# Designing a minibinder for demethylmenaquinone methyltransferase

The target is demethylmenaquinone methyltransferase from Actinomycetota: MNRPNRAIQSILPSPGEKAQYVQKMFDTISPRYDLVNRLMTMRMDLKWRTFAIAQLGLRPNSLMLDVACGTGDFVRMLGSKNYRVVGIDFSFGMLAASNQHDLIQGDASKLPFKNGSFDGLTCGFALRNFVDLEATLVEMARVLRRGGKVALVEVARPKRPIIKELHGIYFDRIVPAIGAALSSREAYKYLPASTSYLPEENELKALIKRTGFEAVEFKYFMMGAAQVITATKA

The starting minibinder is: MEWILKLSSNVFLKFRQDDDGRVRLVSLEILRNPDRRDRLPPRDLIDFIRDALGVDVSVRRRSDGSYDVDVDSDGERYRFRVD

A model of the two together, with the target as the first chain:
Amino acid sequence: MNRPNRAIQSILPSPGEKAQYVQKMFDTISPRYDLVNRLMTMRMDLKWRTFAIAQLGLRPNSLMLDVACGTGDFVRMLGSKNYRVVGIDFSFGMLAASNQHDLIQGDASKLPFKNGSFDGLTCGFALRNFVDLEATLVEMARVLRRGGKVALVEVARPKRPIIKELHGIYFDRIVPAIGAALSSREAYKYLPASTSYLPEENELKALIKRTGFEAVEFKYFMMGAAQVITATKA
Amino acid sequence: MEWILKLSSNVFLKFRQDDDGRVRLVSLEILRNPDRRDRLPPRDLIDFIRDALGVDVSVRRRSDGSYDVDVDSDGERYRFRVD
């Protein structure tokens, strides 16, 4: 993305209405952040995202939302499968760094979309970081049409002790620390103390069902270190 | 609530949704980056955005590579030229 030497231009709304100008742009967007993230994750997440997309089973040109899209990995991958994709992320810096268009900066617990707007939805590596997971799942269900498909990719608790230790260090310490060193601190202020791991499968399944989903299935990868969860909007 | 639509690589539109559900345009911000070509979305994706967000945004290309962005918001029409 962004190099120095950017110019910011703001345009007033019509003369009949006074609106607040916002001329300030964050200059925290960095191609360096995306590169570092890929190097540190060793791109293993792309394999899990590929599996998640395959589980959707939707027709070409279906309308997709990627929640917490970051710089747009799912958006790009879904587009390459001939889906029509919109991404949303809370971080403006992530959106500005992306090569993708049709991205939204916004809050996943209050999605700006009408009910039933999407055929499918993806969310990668963000569920454990939402302040209010239940409200977010309710919003995901709300914006999906009946029969719409969701595919969620997230870390899970690994079974082996050594893998569990390395997994925890990698995702809880190394990835955020490197991101913070290479980008604005605002990109990493969202790691709340209340969300280390998602609830256990039975509890999480019950939560997903009561927020408006059915046919909830779990698939685990890397000896339980990662999971893909699929469901259908009831 | 407020949210921002990245319409293209360089064009960002901020909207505000009032408590009654009305959506209005608050501002437009254009990043000028000489090292980055601006990419526009396909027309059918713009139509989808219009429906899903409840905003009326359209884009018209010109022969010189510039384009106009038209936004209808809360009964008012705004037009921006992007070079």

All the structures and binding effects described here are predicted by computation, and none has been measured.

## 1. F12Y

What does F12Y do to binding? It is predicted to become much weaker. The binder's F12, on its second strand, rests against the target's helical residues F92 and A96, whereas the tyrosine variant finds no reliable binding pose. Tyrosine adds only a hydroxyl, which suggests that this nonpolar patch lacks either the room or a partner for it. The starting design remains the parent, the best design so far.

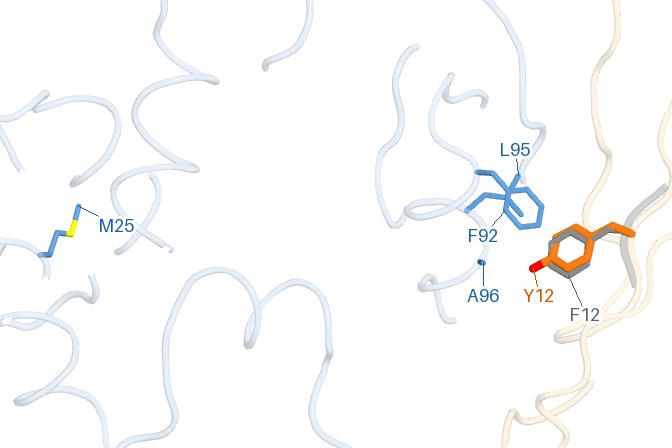
F12Y beside target M25, F92, L95 and A96, with the old side chain gray, the new one orange and the target's residues blue. Here and below, any dashes link polar atoms that lie close in one sampled model; the text follows the consensus of the predictions, so the two can differ.

## 2. A52K

How is binding affected by A52K? Very negatively, in the prediction. A52, in the binder's first helix, makes a backbone-to-backbone hydrogen bond with target K114, and with lysine there the model cannot place the binder with confidence. So close an approach probably leaves little space for a long, charged side chain. Alanine stays.

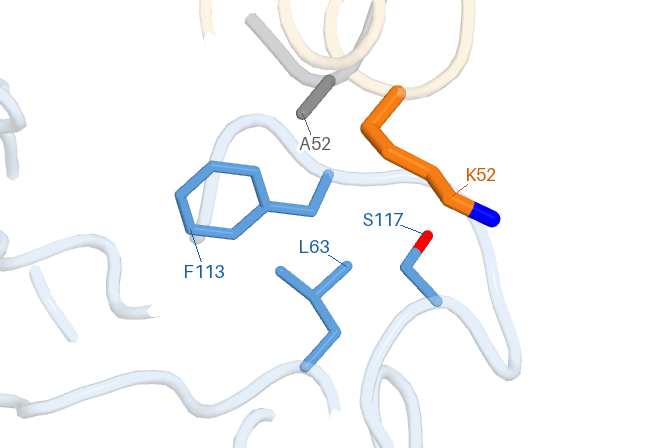
A52K with target L63, F113 and S117.

## 3. L31A+R32Y

Would the L31A+R32Y variant bind less well than the parent? Yes, it is predicted to. Neither binder loop residue has a steady target contact beforehand. Afterward the pose shifts, A31 just grazes target M25, and Y32 has no lasting partner. These contacts don't explain the decline, and the pair is dropped.

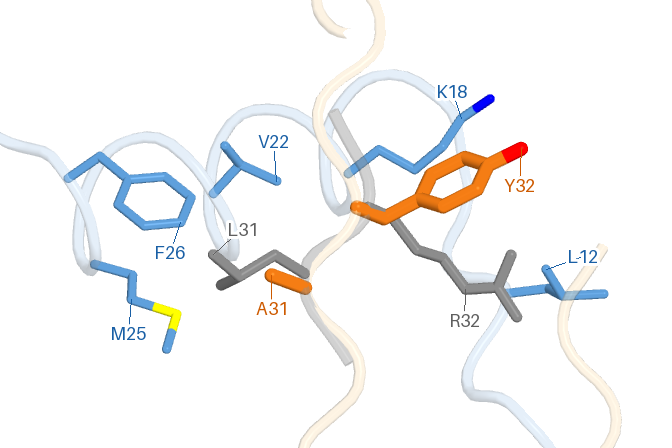
L31A+R32Y near target L12, K18, V22, M25 and F26, with the old binder laid onto the new pose.

## 4. F12N

What is the effect of F12N on affinity? Predicted affinity falls sharply. The binder gives up the ring that lies against target F92 and A96, and no dependable pose remains. Asparagine is small and polar, while tyrosine keeps the ring but adds a polar tip. Together they suggest that this patch needs a large, wholly nonpolar partner, so F12 is kept.

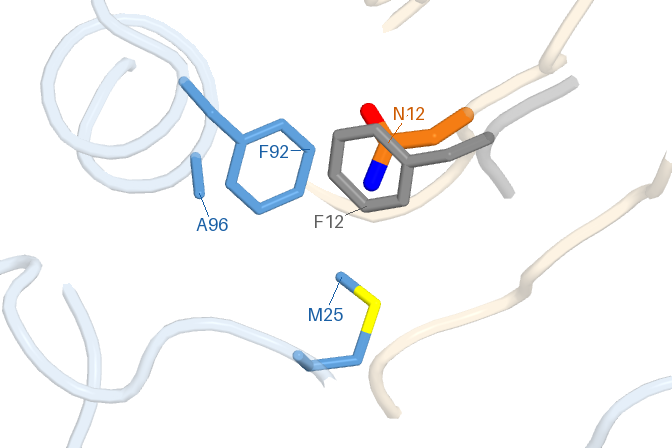
F12N near target M25, F92 and A96, with the variant laid onto the earlier design's pose.

## 5. P34L+L45V

Would you expect P34L+L45V to help the binder engage the target? No, the model says it should hinder engagement. Both are binder loop positions. L34 reaches target Q23, where proline had no steady contact, and V45 meets target D102 as leucine did.

In the shifted pose, binder E29 and L31 pick up target L12 and V22, respectively, but the salt bridge between binder D44 and target R84 breaks. The new contacts may not make up for it. Neither substitution is carried forward.

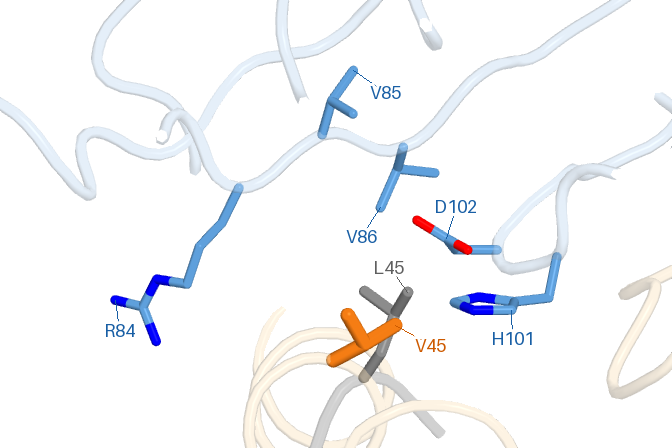
L45V with target R84, V85, V86, H101 and D102.

## 6. D44F+E76D

If the parent acquires D44F+E76D, which way does binding move? Downward, by the prediction. In the binder's loop, position 44 trades its salt bridge with target R84 for a ring lying against R84 and V85. Position 76, on the sixth strand, has no steady contact either way.

The pose moves, and binder F48 gains target F113. However, binder K6 loses its backbone hydrogen bond with target D102, and binder P41 leaves target H101 and D102. Disruption around this target loop is a plausible cost, though neither substitution is tested alone. The parent stands.

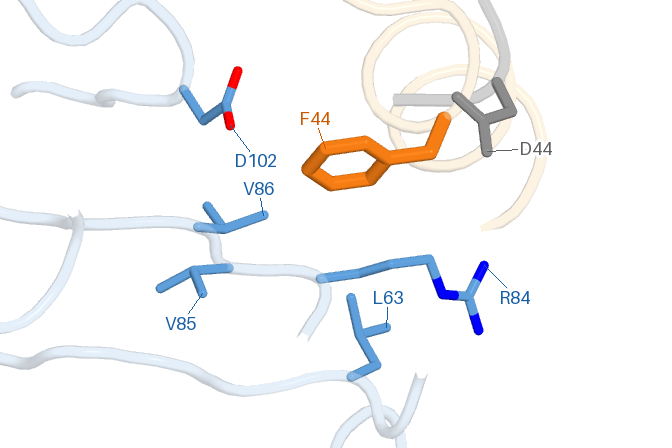
D44F with target L63, R84, V85, V86 and D102.

## 7. N33H+L53I

What consequence does N33H+L53I have for binding? Essentially none is predicted. Binder loop position 33 has no steady partner before or after. In the binder's first helix, L53 touches target I104, P112 and F113, while isoleucine keeps only F113.

As the pose adjusts, binder L31 gains target F92 and binder F48 gains target F113. Binder W3 loses target I104, binder P41 loses target H101, and binder K6 loses its backbone bond with target D102. The changes appear to balance, and the parent is retained.

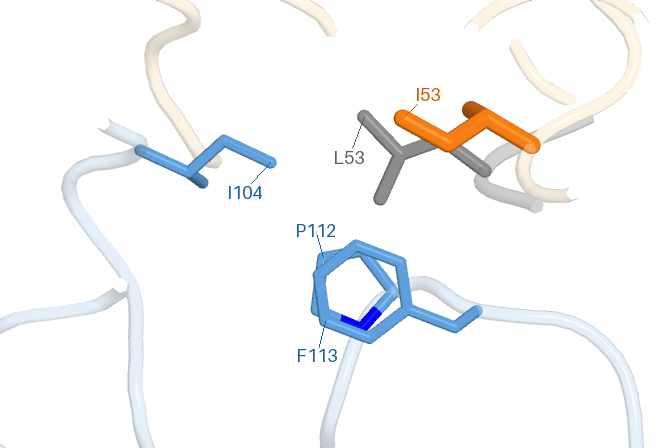
L53I with target I104, P112 and F113.

## 8. I49M

How does binding respond to I49M? Positively, according to the model. This residue in the binder's first helix contacts target V86 and D102 both before and after, so the partners alone don't explain the gain. The pose does shift, and flexible, unbranched methionine may fit that surface more comfortably than isoleucine. This variant becomes the parent.

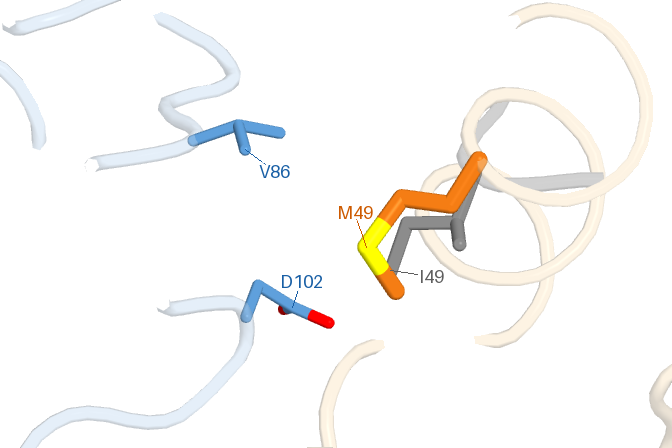
I49M with target V86 and D102.

## 9. K6S

Would the K6S variant bind less well than the parent? Yes, far less well in the prediction. In the starting complex, K6 reaches from the binder's first strand to hydrogen-bond with the backbone of target L95, S98 and Q100. It also lies along target L103 and pairs, backbone to backbone, with target D102 and L103.

With serine, no trustworthy pose emerges. Lysine's positive tip suits the backbone carbonyls at the end of a helix, and serine is presumably too short to take its place. K6 stays.

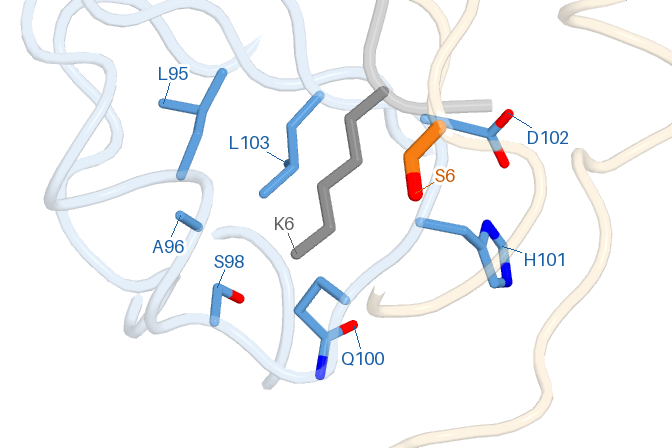
K6S near target L95, A96, S98, Q100, H101, D102 and L103, with the variant laid onto the earlier design's pose.

## 10. I46P

What effect does I46P have on affinity? Predicted affinity rises greatly. Isoleucine, in the loop leading into the binder's first helix, has no steady contact, but proline settles against target D102. In the new pose, binder R43 forms a salt bridge with D102, and binder F48 gains target R84 and V85 while leaving F118. Binder L45 lets go of target D102, and binder D51 loses its hydrogen bond to target K114.

Proline restricts the backbone and may hold the loop in a shape that presents R43 to the target. The variant is the new parent.

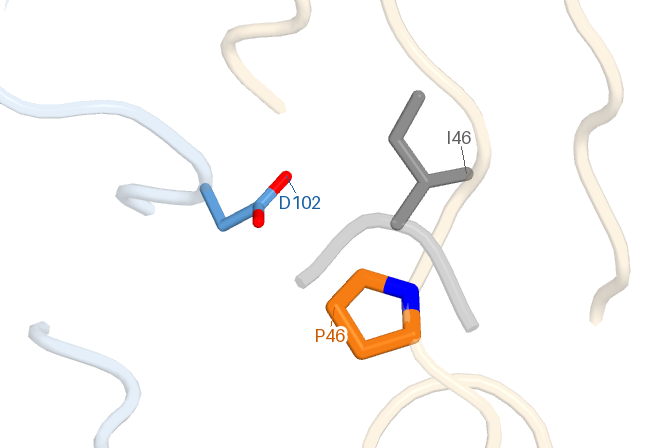
I46P with target D102, the old binder laid onto the new pose.

## 11. L5Y+Q17V

Should L5Y+Q17V help the binder engage the target? No, it is expected to hinder it. On the binder's first strand, L5 brushes target L103 and I104, and tyrosine adds only a light touch on D102. On the second strand, valine loses Q17's faint contact with target P112.

With the pose shifted, binder M49 gains target I104 and binder K6 loses its hydrogen bond to target Q100. These small changes give no clear cause, and both substitutions are discarded.

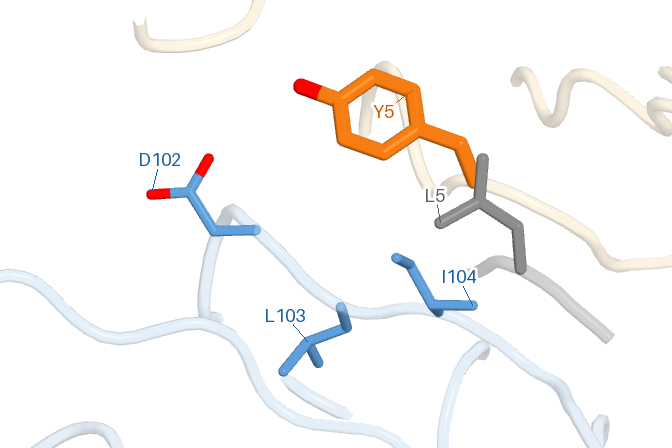
L5Y with target D102, L103 and I104.

## 12. F48L

Where would binding go if the parent took on F48L? Probably nowhere, as the prediction stays about flat. F48, in the binder's first helix, covers target L63, R84, V85 and V86, and leucine keeps L63 and R84. In the adjusted pose, binder P41 gains a hydrogen bond from its backbone to target H101, while binder K6 loses its bond to target Q100. A smaller hydrophobic residue seems sufficient here, but the parent keeps F48.

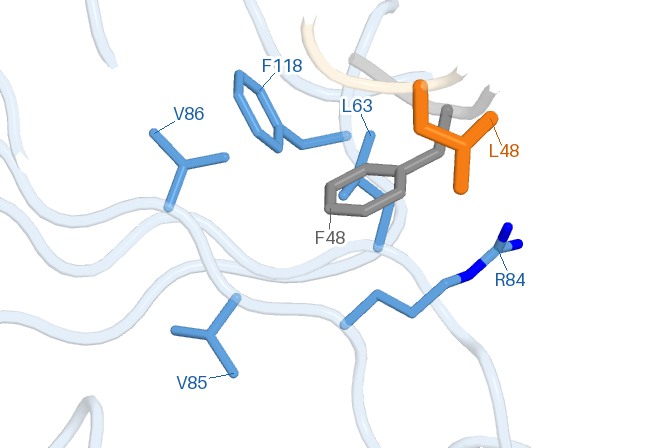
F48L with target L63, R84, V85, V86 and F118.

## 13. E2D+R36A

What does E2D+R36A do to binding? It is predicted to become stronger. Neither position has a steady target contact before or after. Binder R36, in a loop, bonded to the backbone of target A96 in the starting design, but no longer does so in this parent.

The effect looks indirect. The pose shifts so that binder K6 lies against target S98, binder F12 reaches target L95, and the backbone of binder P41 bonds to target H101. Binder K6 loses its bond to target Q100, and binder A52 loses contact with target F113. Neither substitution can take sole credit, and both enter the parent.

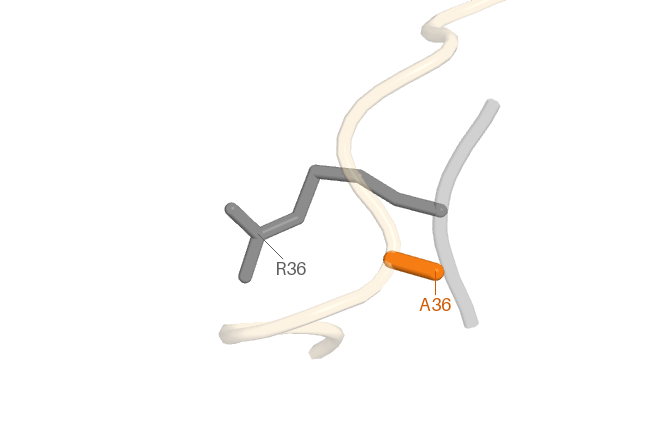
R36A, with no target residue close enough to be drawn.

## 14. E29D

How is binding affected by E29D? Hardly at all, the model says. This position on the binder's third strand has no steady target contact with either acid, although the pose moves. Shortening the side chain while keeping its charge appears harmless, and E29 remains.

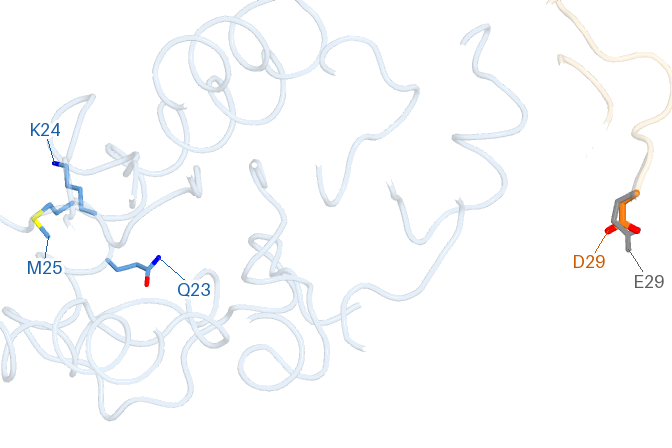
E29D with target Q23, K24 and M25.

## 15. E29N

Would the E29N variant bind less well than the parent? Yes, that is the prediction. Unlike glutamate, asparagine hydrogen-bonds to target S10 and touches target L12. In the shifted pose, binder L5 meets target D102, and binder K6 regains its bonds with target Q100 and D102.

Meanwhile, binder K6, F12 and L40 lose their close fit with target S98, L95 and N99, respectively. The new bonds may draw the binder away from a better seat. Since aspartate is tolerated, losing the negative charge could also matter. The parent is unchanged.

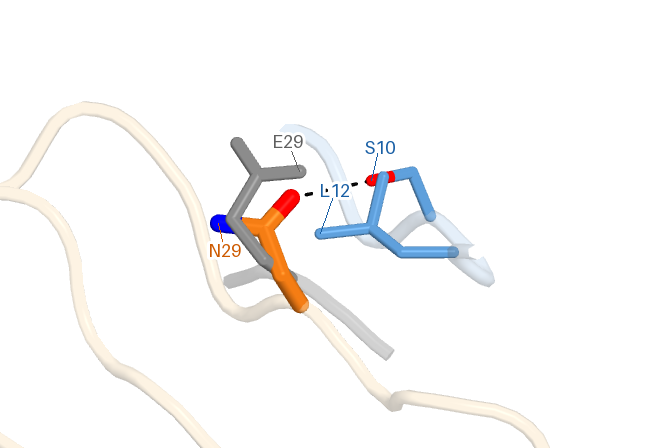
E29N with target S10 and L12, the old binder laid onto the new pose.

## 16. R79K

What is the effect of R79K on affinity? None is discernible in the prediction. R79, on the binder's sixth strand, only skims target N5 and I8, and lysine has no steady contact. The pose shifts and binder K6 eases off target S98, at no evident cost. This peripheral site seems to accept either positive residue, and R79 is retained.

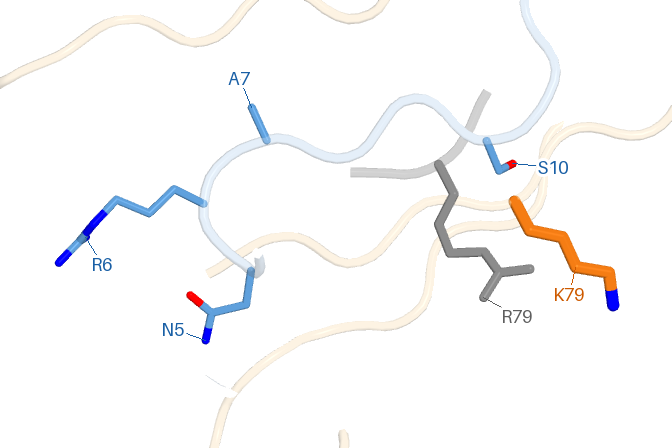
R79K with target N5, R6, A7 and S10.

## 17. K6E

Would you expect K6E to help engagement? No, it should hinder it, the model indicates. Glutamate at this binder position still lies against target L95 and L103 and keeps the backbone pairing with L103. It loses lysine's hydrogen bonds to the backbone of target L95 and S98, along with the snug contact on S98. As the pose moves, binder P41 loses its bond to target H101 and binder F48 leaves target V85.

A carboxylate cannot donate hydrogen bonds to carbonyls. Taken with the serine result, this suggests the site needs both reach and a positive donor. K6 is kept.

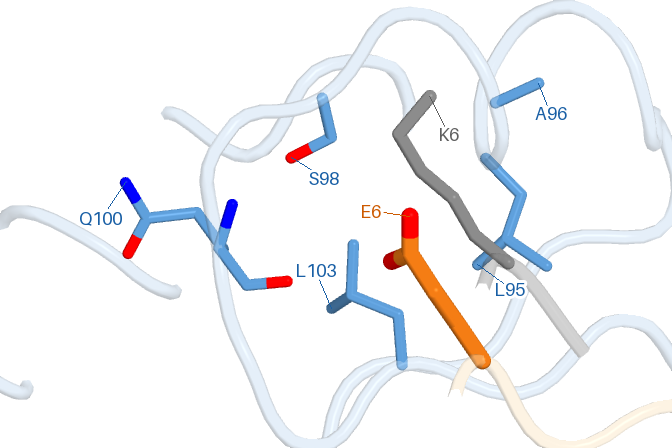
K6E with target L95, A96, S98, Q100 and L103.

## The final design and what the target wants

The best design is the variant from trial 13, which carries E2D+R36A+I46P+I49M and is predicted to bind far better than the start, with a confidently modelled interface: MDWILKLSSNVFLKFRQDDDGRVRLVSLEILRNPDARDRLPPRDLPDFMRDALGVDVSVRRRSDGSYDVDVDSDGERYRFRVD

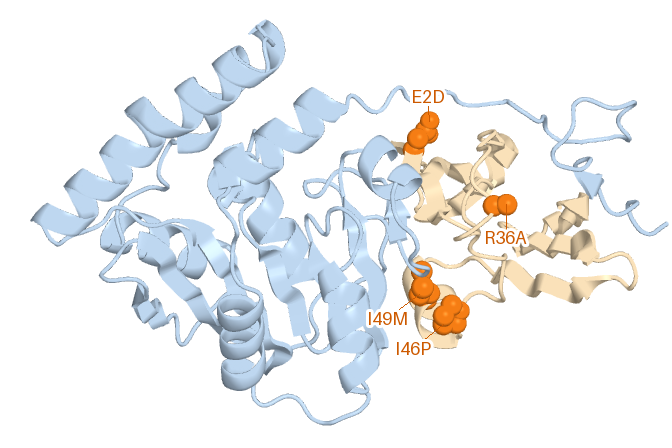
The whole final complex, with the target pale blue, the binder pale orange and the side chains that differ from the start as orange spheres.

The predictions favor a binder whose first strand pairs with the target's strand, binder I4 with target Q105 and binder K6 with target L103. They favor lysine at binder position 6, bonding to the backbone of target L95 and S98, and phenylalanine at 12, against target F92, L95 and A96. Binder M1, W3 and L53 add nonpolar contact around target P112, and binder Y78 and F80 cover target I8.

In the binder's first helix, the models favor a hydrophobic residue at 48, either phenylalanine or leucine, with methionine at 49 against target V86 and a small alanine at 52 beside target K114. In the preceding loop, they favor proline at 46, in a pose where binder R43 pairs with target D102 and binder L40 and P41 meet target H101.

The predictions argue against polar groups at binder position 12, a short or acidic residue at 6, and lysine at 52. Conservative swaps at 29 and 79 make little difference, and a new peripheral contact is no sign of progress if the central ones loosen.